The target is a universal stress protein from Aneurinibacillus.

Target sequence: MYHHILLAYDGSEHAKRAAEKAAEIADQFKTAVTVVTAYPKSPSHILGAKPITEEEMEAYWEEKATEIADLFLNHGVSFSKVVRAEDPKSLILDTAEELDVDLIILGSRGLSNYARLMLGGVSQAITQHAECDVLVVK

Starting nanobody, numbered sequentially along the chain: QVQLQESGGGLVEAGGSLRLSCLGSGLTFNKNSAGWFRQAPGKEREFVASISAGGDTTNYADSVKGRFTISRDNAKNTVYLQMSSLKPEDTAVYYCAGLGSSYGIVWGQGTQVTVSS

Here is the predicted structure of the unmutated complex.
């Protein structure tokens, strides 16, 4: 059925449930998964003696993108990841096109800072603009 | 880049024991979970066991619970599978699994385990 799944992952609870669904589907159909994590270019609020560097920001989001690795490993599902400082809508759509993805899986909402109080703008845009199947996990 | 090399396979009589080793190279091997899978002739690859990076969480397929023990020694970059009470249906190629430099799953070449009756 599917040959390549893209999972959009930002570490939110909705994204974690989306990851569980992606692992189950990929295990059942023996499909590859690409995990896409976009993060902001602006550093987080500076609370200490120095600002967070670009390298520290990248390392944080690299670790965030791999926190679900046990889930995929336990299902025997190969995955790769794309972790970049980029707009999430663009990164998801561009990666899906480049890799010929046939299913995009994402949570209905993202991290609690904003998404809990507003519509999931990323999920809404992906369902409207993707050229492949989209599964939004609540 | 993570590279994996299994060893310790071989021929053993039913009821016997073997210890498989998976030597991982690469800076991230010890920071990530690792696991064992197996594939018998004509069957799909199946999960056997996994272990967390710190070694404090393990998971087992129902078919091996109580007989197999996964462990790791991060100082040696090695993950082990202690197999006991082996049965002919345990005959398979055993593969180590870990995470690569892009954090995808990397497989070893496999080591044959054959259990004679």
């Amino acid at each position: 059925m599917y040959h390549h799944i893209l999972l959009a992952y930002d570490g939110s609870e909705h994204a974690k449930r989306a990851a569980e669904k992606a692992a189950e589907i990929a295990d059942q159909f023996k499909t590859a998964v690409t995990v896409v994590t976009a993060y902001p270019k602006s550093p987080s609020h500076i609370l200490g003696a120095k600002p967070i560097t670009e390298e520290e920001m990248e390392a944080y989001w690299e670790e965030k993108a791999t926190e679900i690795a046990d889930l995929f490993l336990n299902h025997g599902v190969s995955f790769s990841k794309v972790v970049r400082a980029e707009d999430p809508k663009s990164l998801i759509l561009d990666t899906a096109e480049e890799l010929d993805v046939d299913l995009i899986i994402l949570g209905s909402r993202g991290l609690s800072n904003y998404a809990r109080l507003m519509l999931g703008g990323v999920s809404q845009a992906i369902t409207q603009h993707a050229e492949c199947d989209v599964l939004v996990v609540k | 880049q993570v590279q994996l090399q299994e060893s310790g396979g071989g021929l053993v009589e039913a009821g016997g024991s073997l210890r498989l080793s998976c030597l991982g190279s690469g800076l991230t091997f010890n920071k990530n979970s690792a696991g064992w899978f197996r594939q018998a002739p004509g069957k799909e690859r199946e999960f056997v066991a996994s272990i967390s990076a710190g070694g404090d969480t393990t998971n087992y397929a129902d078919s091996v619970k109580g007989r197999f023990t996964i462990s790791r020694d991060n100082a040696k970059n090695t993950v082990y599978l202690q197999m006991s009470s082996l049965k002919p249906e345990d005959t398979a190629v055993y593969y180590c699994a870990g995470l690569g430099s892009s954090y995808g799953i990397v497989w070893g070449q496999g080591t044959q385990v054959t259990v004679s009756s």

Every structure and outcome here is a model's prediction, not an experimental result.

Problem: In predicted binding, is the nanobody variant I105S an improvement or a regression over its parent, the best design so far?

Solution: A regression. I105, in CDR3, lies against the target's L73, G76, V77 and S78. With serine, the model cannot place the nanobody reliably. A small polar side chain probably leaves this largely nonpolar patch uncovered.

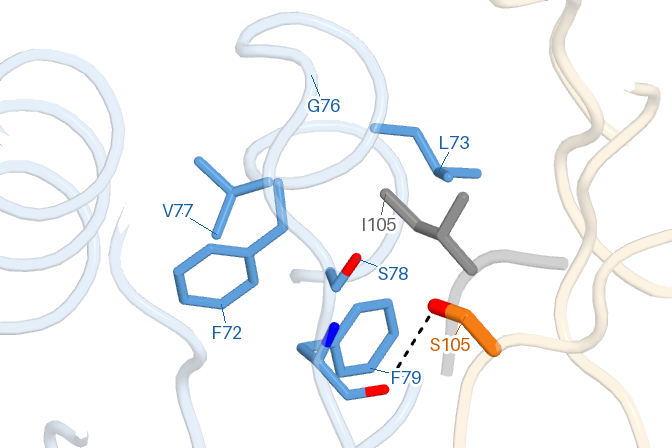
I105S near target L73, G76, V77 and S78, with the old side chain gray, the new one orange and target residues blue. Here and below, any dashes link polar atoms that lie close in one sampled model; the text goes by what most predictions agree on, which may be fewer bonds.

Problem: Can you tell whether L99Y improves or worsens predicted binding?

Solution: It worsens it. L99, also in CDR3, only grazes target A69, and the tyrosine variant has no dependable binding mode. A light contact need not mean spare room: the rigid ring may simply not fit.

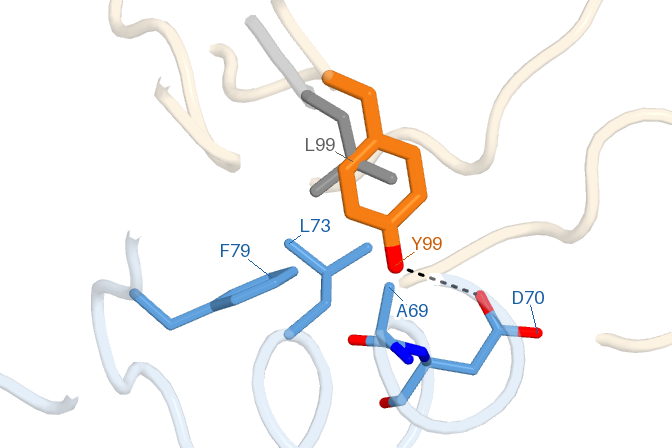
L99Y near target A69, D70, L73 and F79.

Problem: Rate the predicted effect of S50L: helps, hurts, or neutral?

Solution: It hurts. S50 in CDR2 hydrogen-bonds to target N74, and with leucine the docking becomes uncertain. Leucine's side chain cannot make that bond and adds bulk beside a polar partner, either of which could be the cause.

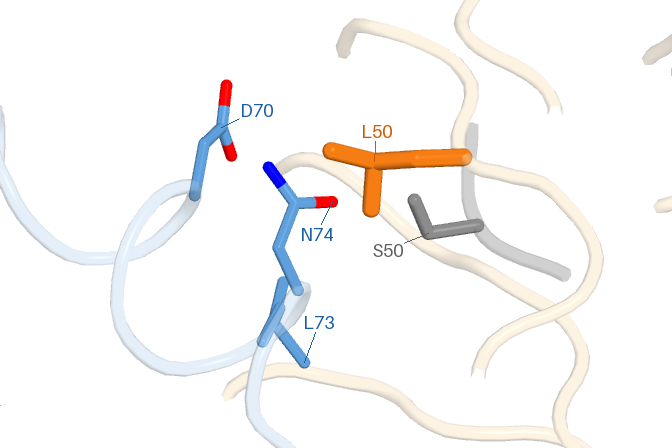
S50L near target D70, L73 and N74.

Problem: Is G104R a computed improvement or a regression?

Solution: An improvement, and it becomes the parent. CDR3's G104 makes a backbone-to-backbone hydrogen bond with target F79, whereas arginine just brushes target S78. The binder's Y103 gains contact with target A69, while its I105 stops nestling against S78. These contacts don't readily explain the gain, though replacing flexible glycine may steady the loop.

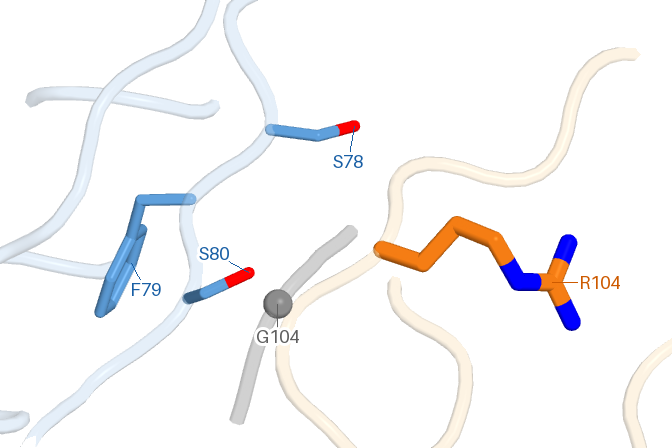
G104R near target S78, F79 and S80.

Problem: Does L99S with I105V improve or worsen predicted binding?

Solution: It worsens it greatly, leaving no trustworthy placement. In the parent, L99 lightly touches target A69 and L73, while I105 covers target L73, G76 and V77 and bonds to S78 through its backbone. Both changes remove nonpolar bulk around L73, a plausible cost, but their effects can't be separated.

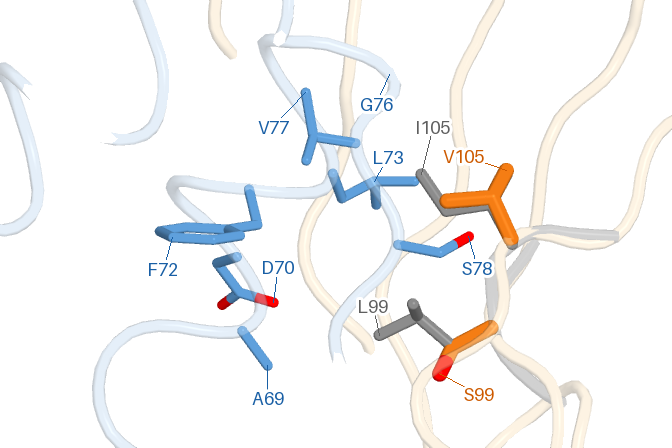
L99S and I105V overlaid on the parent's pose, near target A69, L73, G76 and V77.

Problem: What is the prediction for S50Q with Y103Q: helps, hurts, or neutral?

Solution: The pair hurts badly. Q50 trades serine's bond to target N74 for one to the D70 backbone, and leans on D70 and L73. In CDR3, Q103 keeps the tyrosine's contacts with target F79 and K81 but gives up T66 and A69. The binder's framework F37 also loses target H75. The new contacts apparently don't repay these losses.

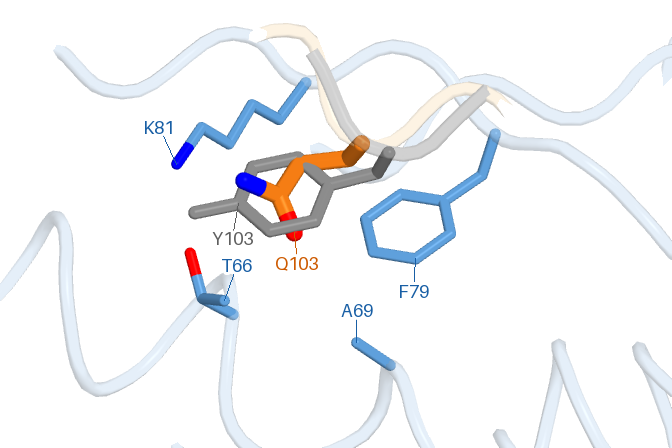
Y103Q near target T66, A69, F79 and K81.

Problem: For modelled binding, is N32Y with L99I an improvement or a regression?

Solution: An improvement, and both changes carry forward. Isoleucine rests firmly against target A69 and L73, which leucine only skimmed, so its branching may suit this helix face better. CDR1 position 32 has no consistent target contact before or after, and the binder's Y103 swaps target T66 for A65. Neither change is tested alone, so the credit is shared.

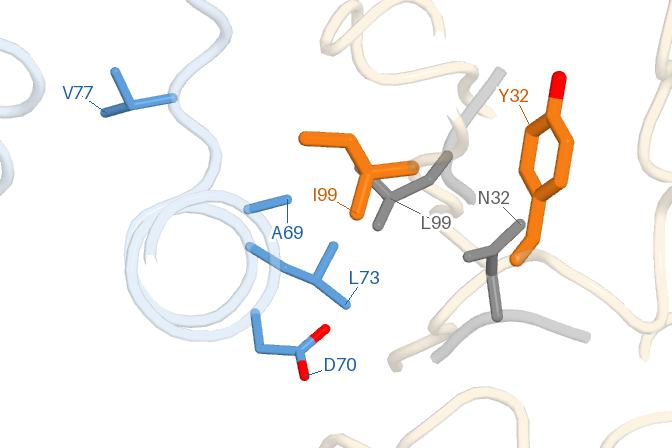
N32Y and L99I near target A69, D70, L73 and V77.

Problem: Do S33A, A34T and G100D together improve or worsen predicted binding?

Solution: They improve it, giving a new parent. In CDR1, S33 hydrogen-bonds to target D70; alanine bonds to it through the backbone and also sits snugly against it. Position 34 still just grazes target L73, and CDR3 position 100 still has no regular partner.

Elsewhere, the binder's Y32 now meets target A69, and its Y103 gains both packing and a hydrogen bond with target W61. The trio may settle the loops into a better fit, though no single change can be credited.

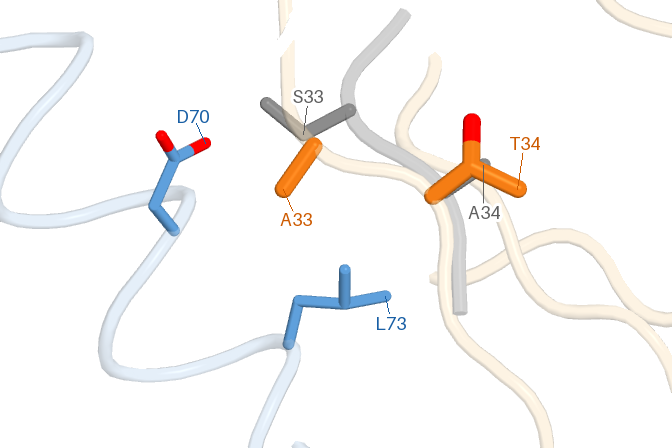
S33A and A34T near target D70 and L73.

Problem: Rate A33I, G35Y and I105S together for predicted binding: help, hurt, or neutral?

Solution: They hurt severely, and the model finds no convincing arrangement. A33 sits close against target D70, and CDR1's G35 skims target L73, so larger residues could crowd the helix. I105S, already unfavorable alone, again strips cover from the target's L73 to V77 patch.

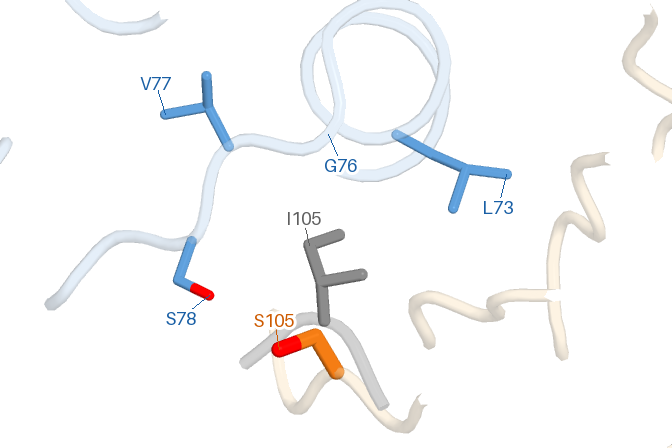
I105S overlaid on the parent's pose, near target L73, G76, V77 and S78.

Problem: Is S102G with Y103V and I105E a predicted improvement or a regression?

Solution: A large regression, with no reliable docking. CDR3's S102 only brushes target F79, but Y103 spans target W61, A65 and F79. Valine lacks its reach and hydroxyl, glutamate puts charge on the nonpolar patch under I105, and glycine may loosen the loop. Any of these could contribute.

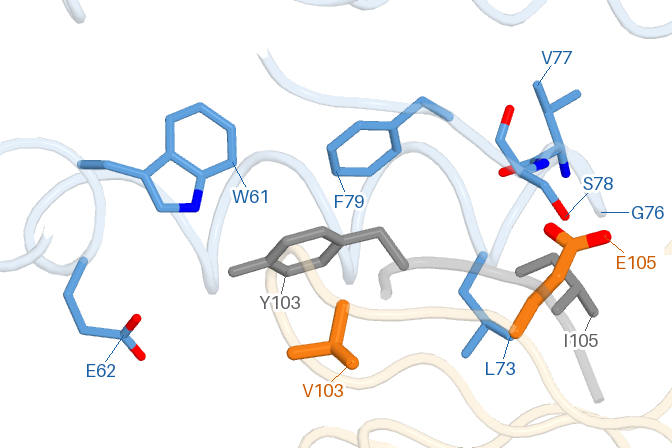
Y103V and I105E overlaid on the parent's pose, near target W61, L73, V77 and F79.

Problem: Can you tell whether I99K with I105R improves or worsens computed binding?

Solution: It worsens it sharply, and the binding mode is unresolved. Both isoleucines touch target L73, with I99 also against A69 and I105 against G76 and V77. Long, positively charged replacements are probably costly to bury on such a greasy surface.

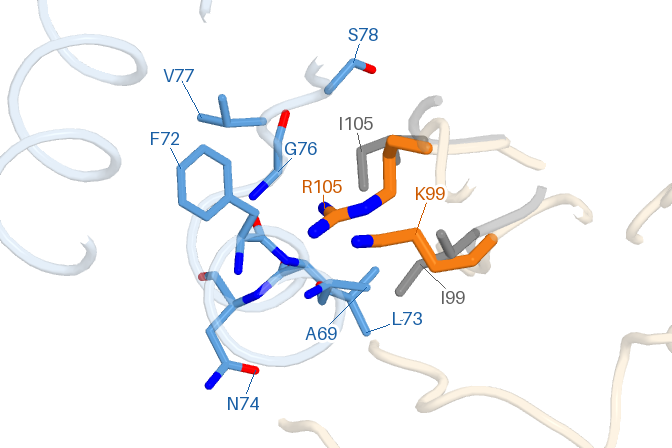
I99K and I105R overlaid on the parent's pose, near target A69, L73, G76 and V77.

Problem: In the model, does Y103R with I105L help, hurt, or stay neutral?

Solution: It hurts a great deal, and no clear placement emerges. Arginine replaces the ring lying against target W61, A65 and F79 with a flexible, charged chain. Leucine keeps position 105 hydrophobic but changes its shape against target L73 and V77. This pairing can't show whether leucine alone would be tolerated.

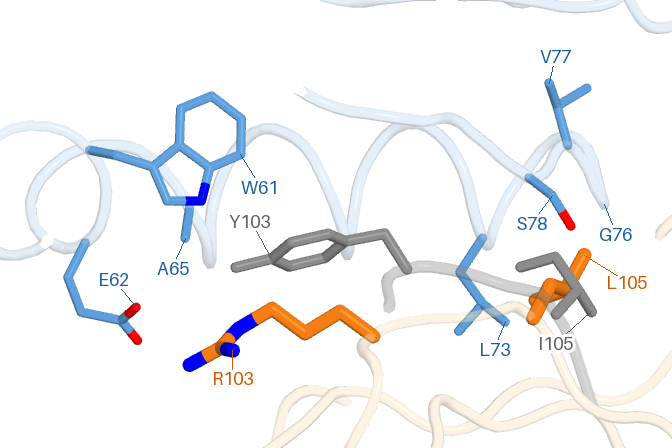
Y103R and I105L overlaid on the parent's pose, near target W61, A65, L73 and V77.

Problem: In predicted binding, is I99R an improvement or a regression?

Solution: A large regression. Arginine keeps target A69, reaches F79 and hydrogen-bonds to the backbone of A69 and V77, but loses isoleucine's contact with L73. CDR1 suffers too: the binder's K31 loses its salt bridge with target E62, and its Y32 leaves target T66 and A69. The long side chain seems to gain its bonds at the expense of the wider fit.

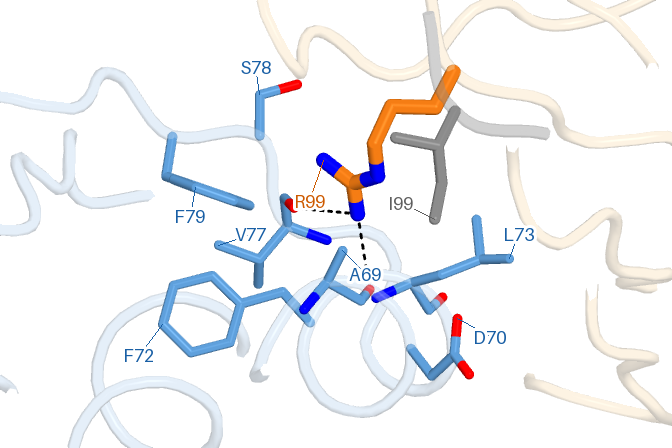
I99R near target A69, L73, V77 and F79.

Problem: Does Y103T improve or worsen modelled binding?

Solution: It worsens it. Threonine keeps the backbone pairing with target F79, adds a bond to that residue's backbone, and touches target F79 and K81. However, target W61 and A65 are let go, and the salt bridge from binder K31 to target E62 disappears. Holding the strand edge apparently cannot replace tyrosine's reach to the helix.

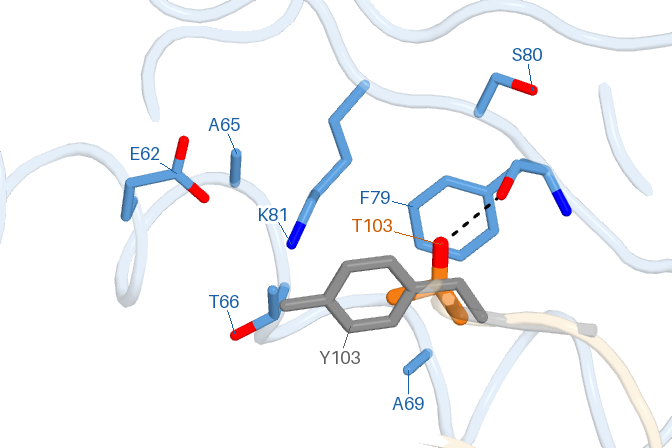
Y103T near target A65, F79 and K81.

Problem: Rate R104G for predicted binding: helps, hurts, or neutral?

Solution: It hurts heavily. Arginine rests against target S78, and restoring the original glycine leaves the model unsure where the nanobody sits. This agrees with the earlier gain from G104R. The S78 contact, a less flexible loop, or both may be responsible.

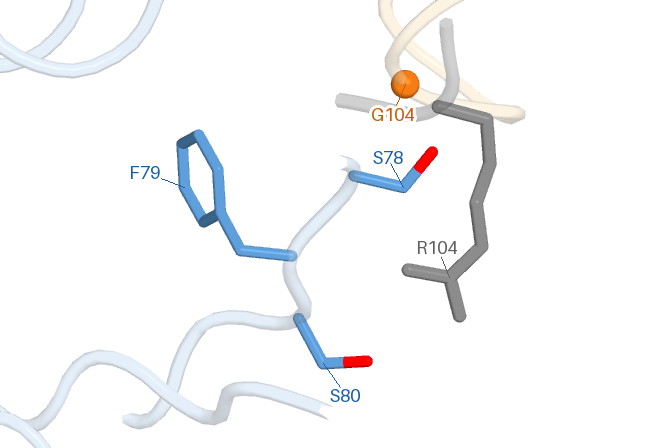
R104G overlaid on the parent's pose, near target S78, F79 and S80.

Problem: Is Y103A expected to be an improvement or a regression in binding?

Solution: A large regression. Alanine still touches target F79, but loses the backbone pairing with it and all contact with target W61 and A65. The binder's K31 loses target E62 and its W107 loses G76, although its F37 picks up target L73. Threonine's smaller penalty may reflect the bonds to F79 that it retains.

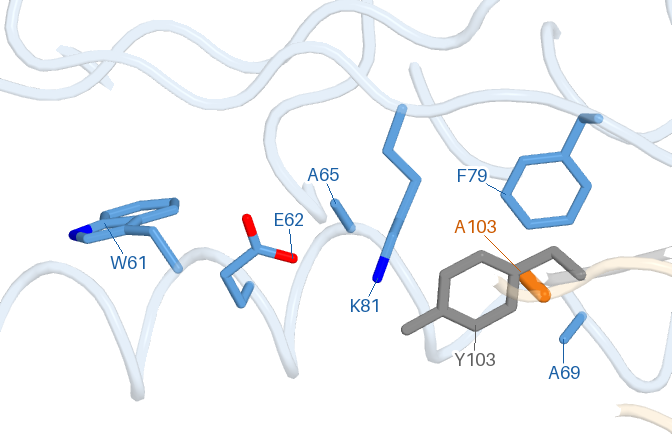
Y103A near target W61, A65 and F79.

Problem: Does A33K with Y103L improve or worsen predicted binding?

Solution: It worsens it considerably, with no credible binding mode. Lysine could in principle pair with target D70, but alanine's close fit there suggests little room. Leucine is hydrophobic, yet lacks the ring and hydroxyl that Y103 offers target W61. Either change could be responsible.

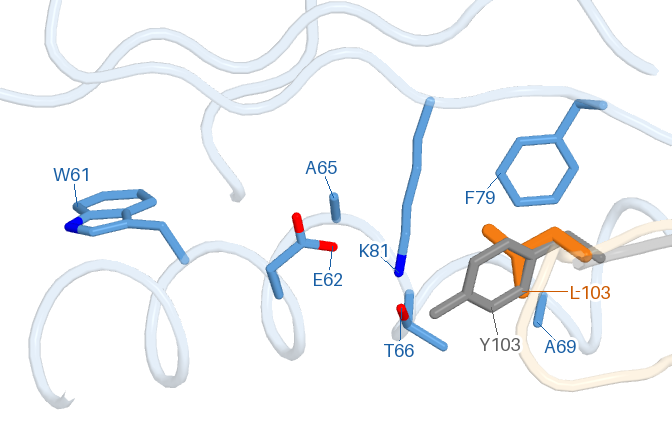
Y103L near target W61, A65 and F79.

The best design overall carries N32Y, S33A, A34T, L99I, G100D and G104R. It is predicted to bind far better than the start, with a confidently modelled interface.

Final sequence: QVQLQESGGGLVEAGGSLRLSCLGSGLTFNKYATGWFRQAPGKEREFVASISAGGDTTNYADSVKGRFTISRDNAKNTVYLQMSSLKPEDTAVYYCAGIDSSYRIVWGQGTQVTVSS

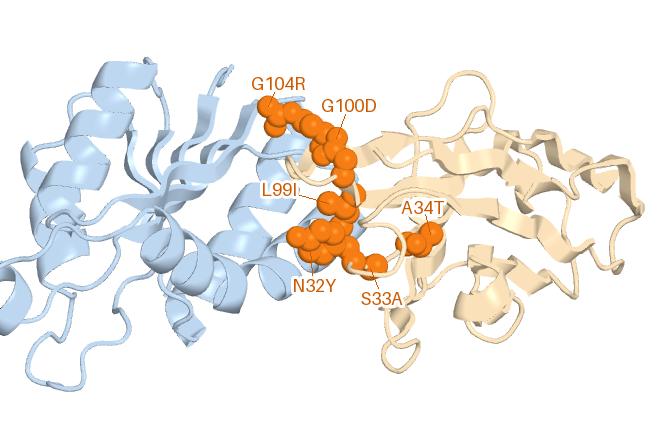
The final complex, with the target pale blue, the binder pale orange and side chains that differ from the start as orange spheres.

The predictions favor a binder whose CDR3 covers the target's helix face and neighboring loop with well-fitted hydrophobic side chains. That means isoleucine at 99 against target A69 and L73, and isoleucine at 105 against target L73, G76 and V77. Tyrosine is preferred at 103, where it reaches target W61 and A65 while pairing its backbone with F79. At 104, arginine beside target S78 is favored over glycine.

Around this core, the best model keeps small binder residues at close polar contacts: A33 at target D70 and S50 at target N74. The binder's K31 pairs with target E62, and its Y32 lies on target T66 and A69. Framework aromatics F37, F47 and W107, never varied here, cover the target's N74 to G76 stretch.

The predictions argue against tyrosine or charge at 99, polar residues at 105, bulk at 33 or 50, and giving up the tyrosine at 103, although some of that evidence comes from combined changes. Extra hydrogen bonds are not favored when they cost the surrounding fit.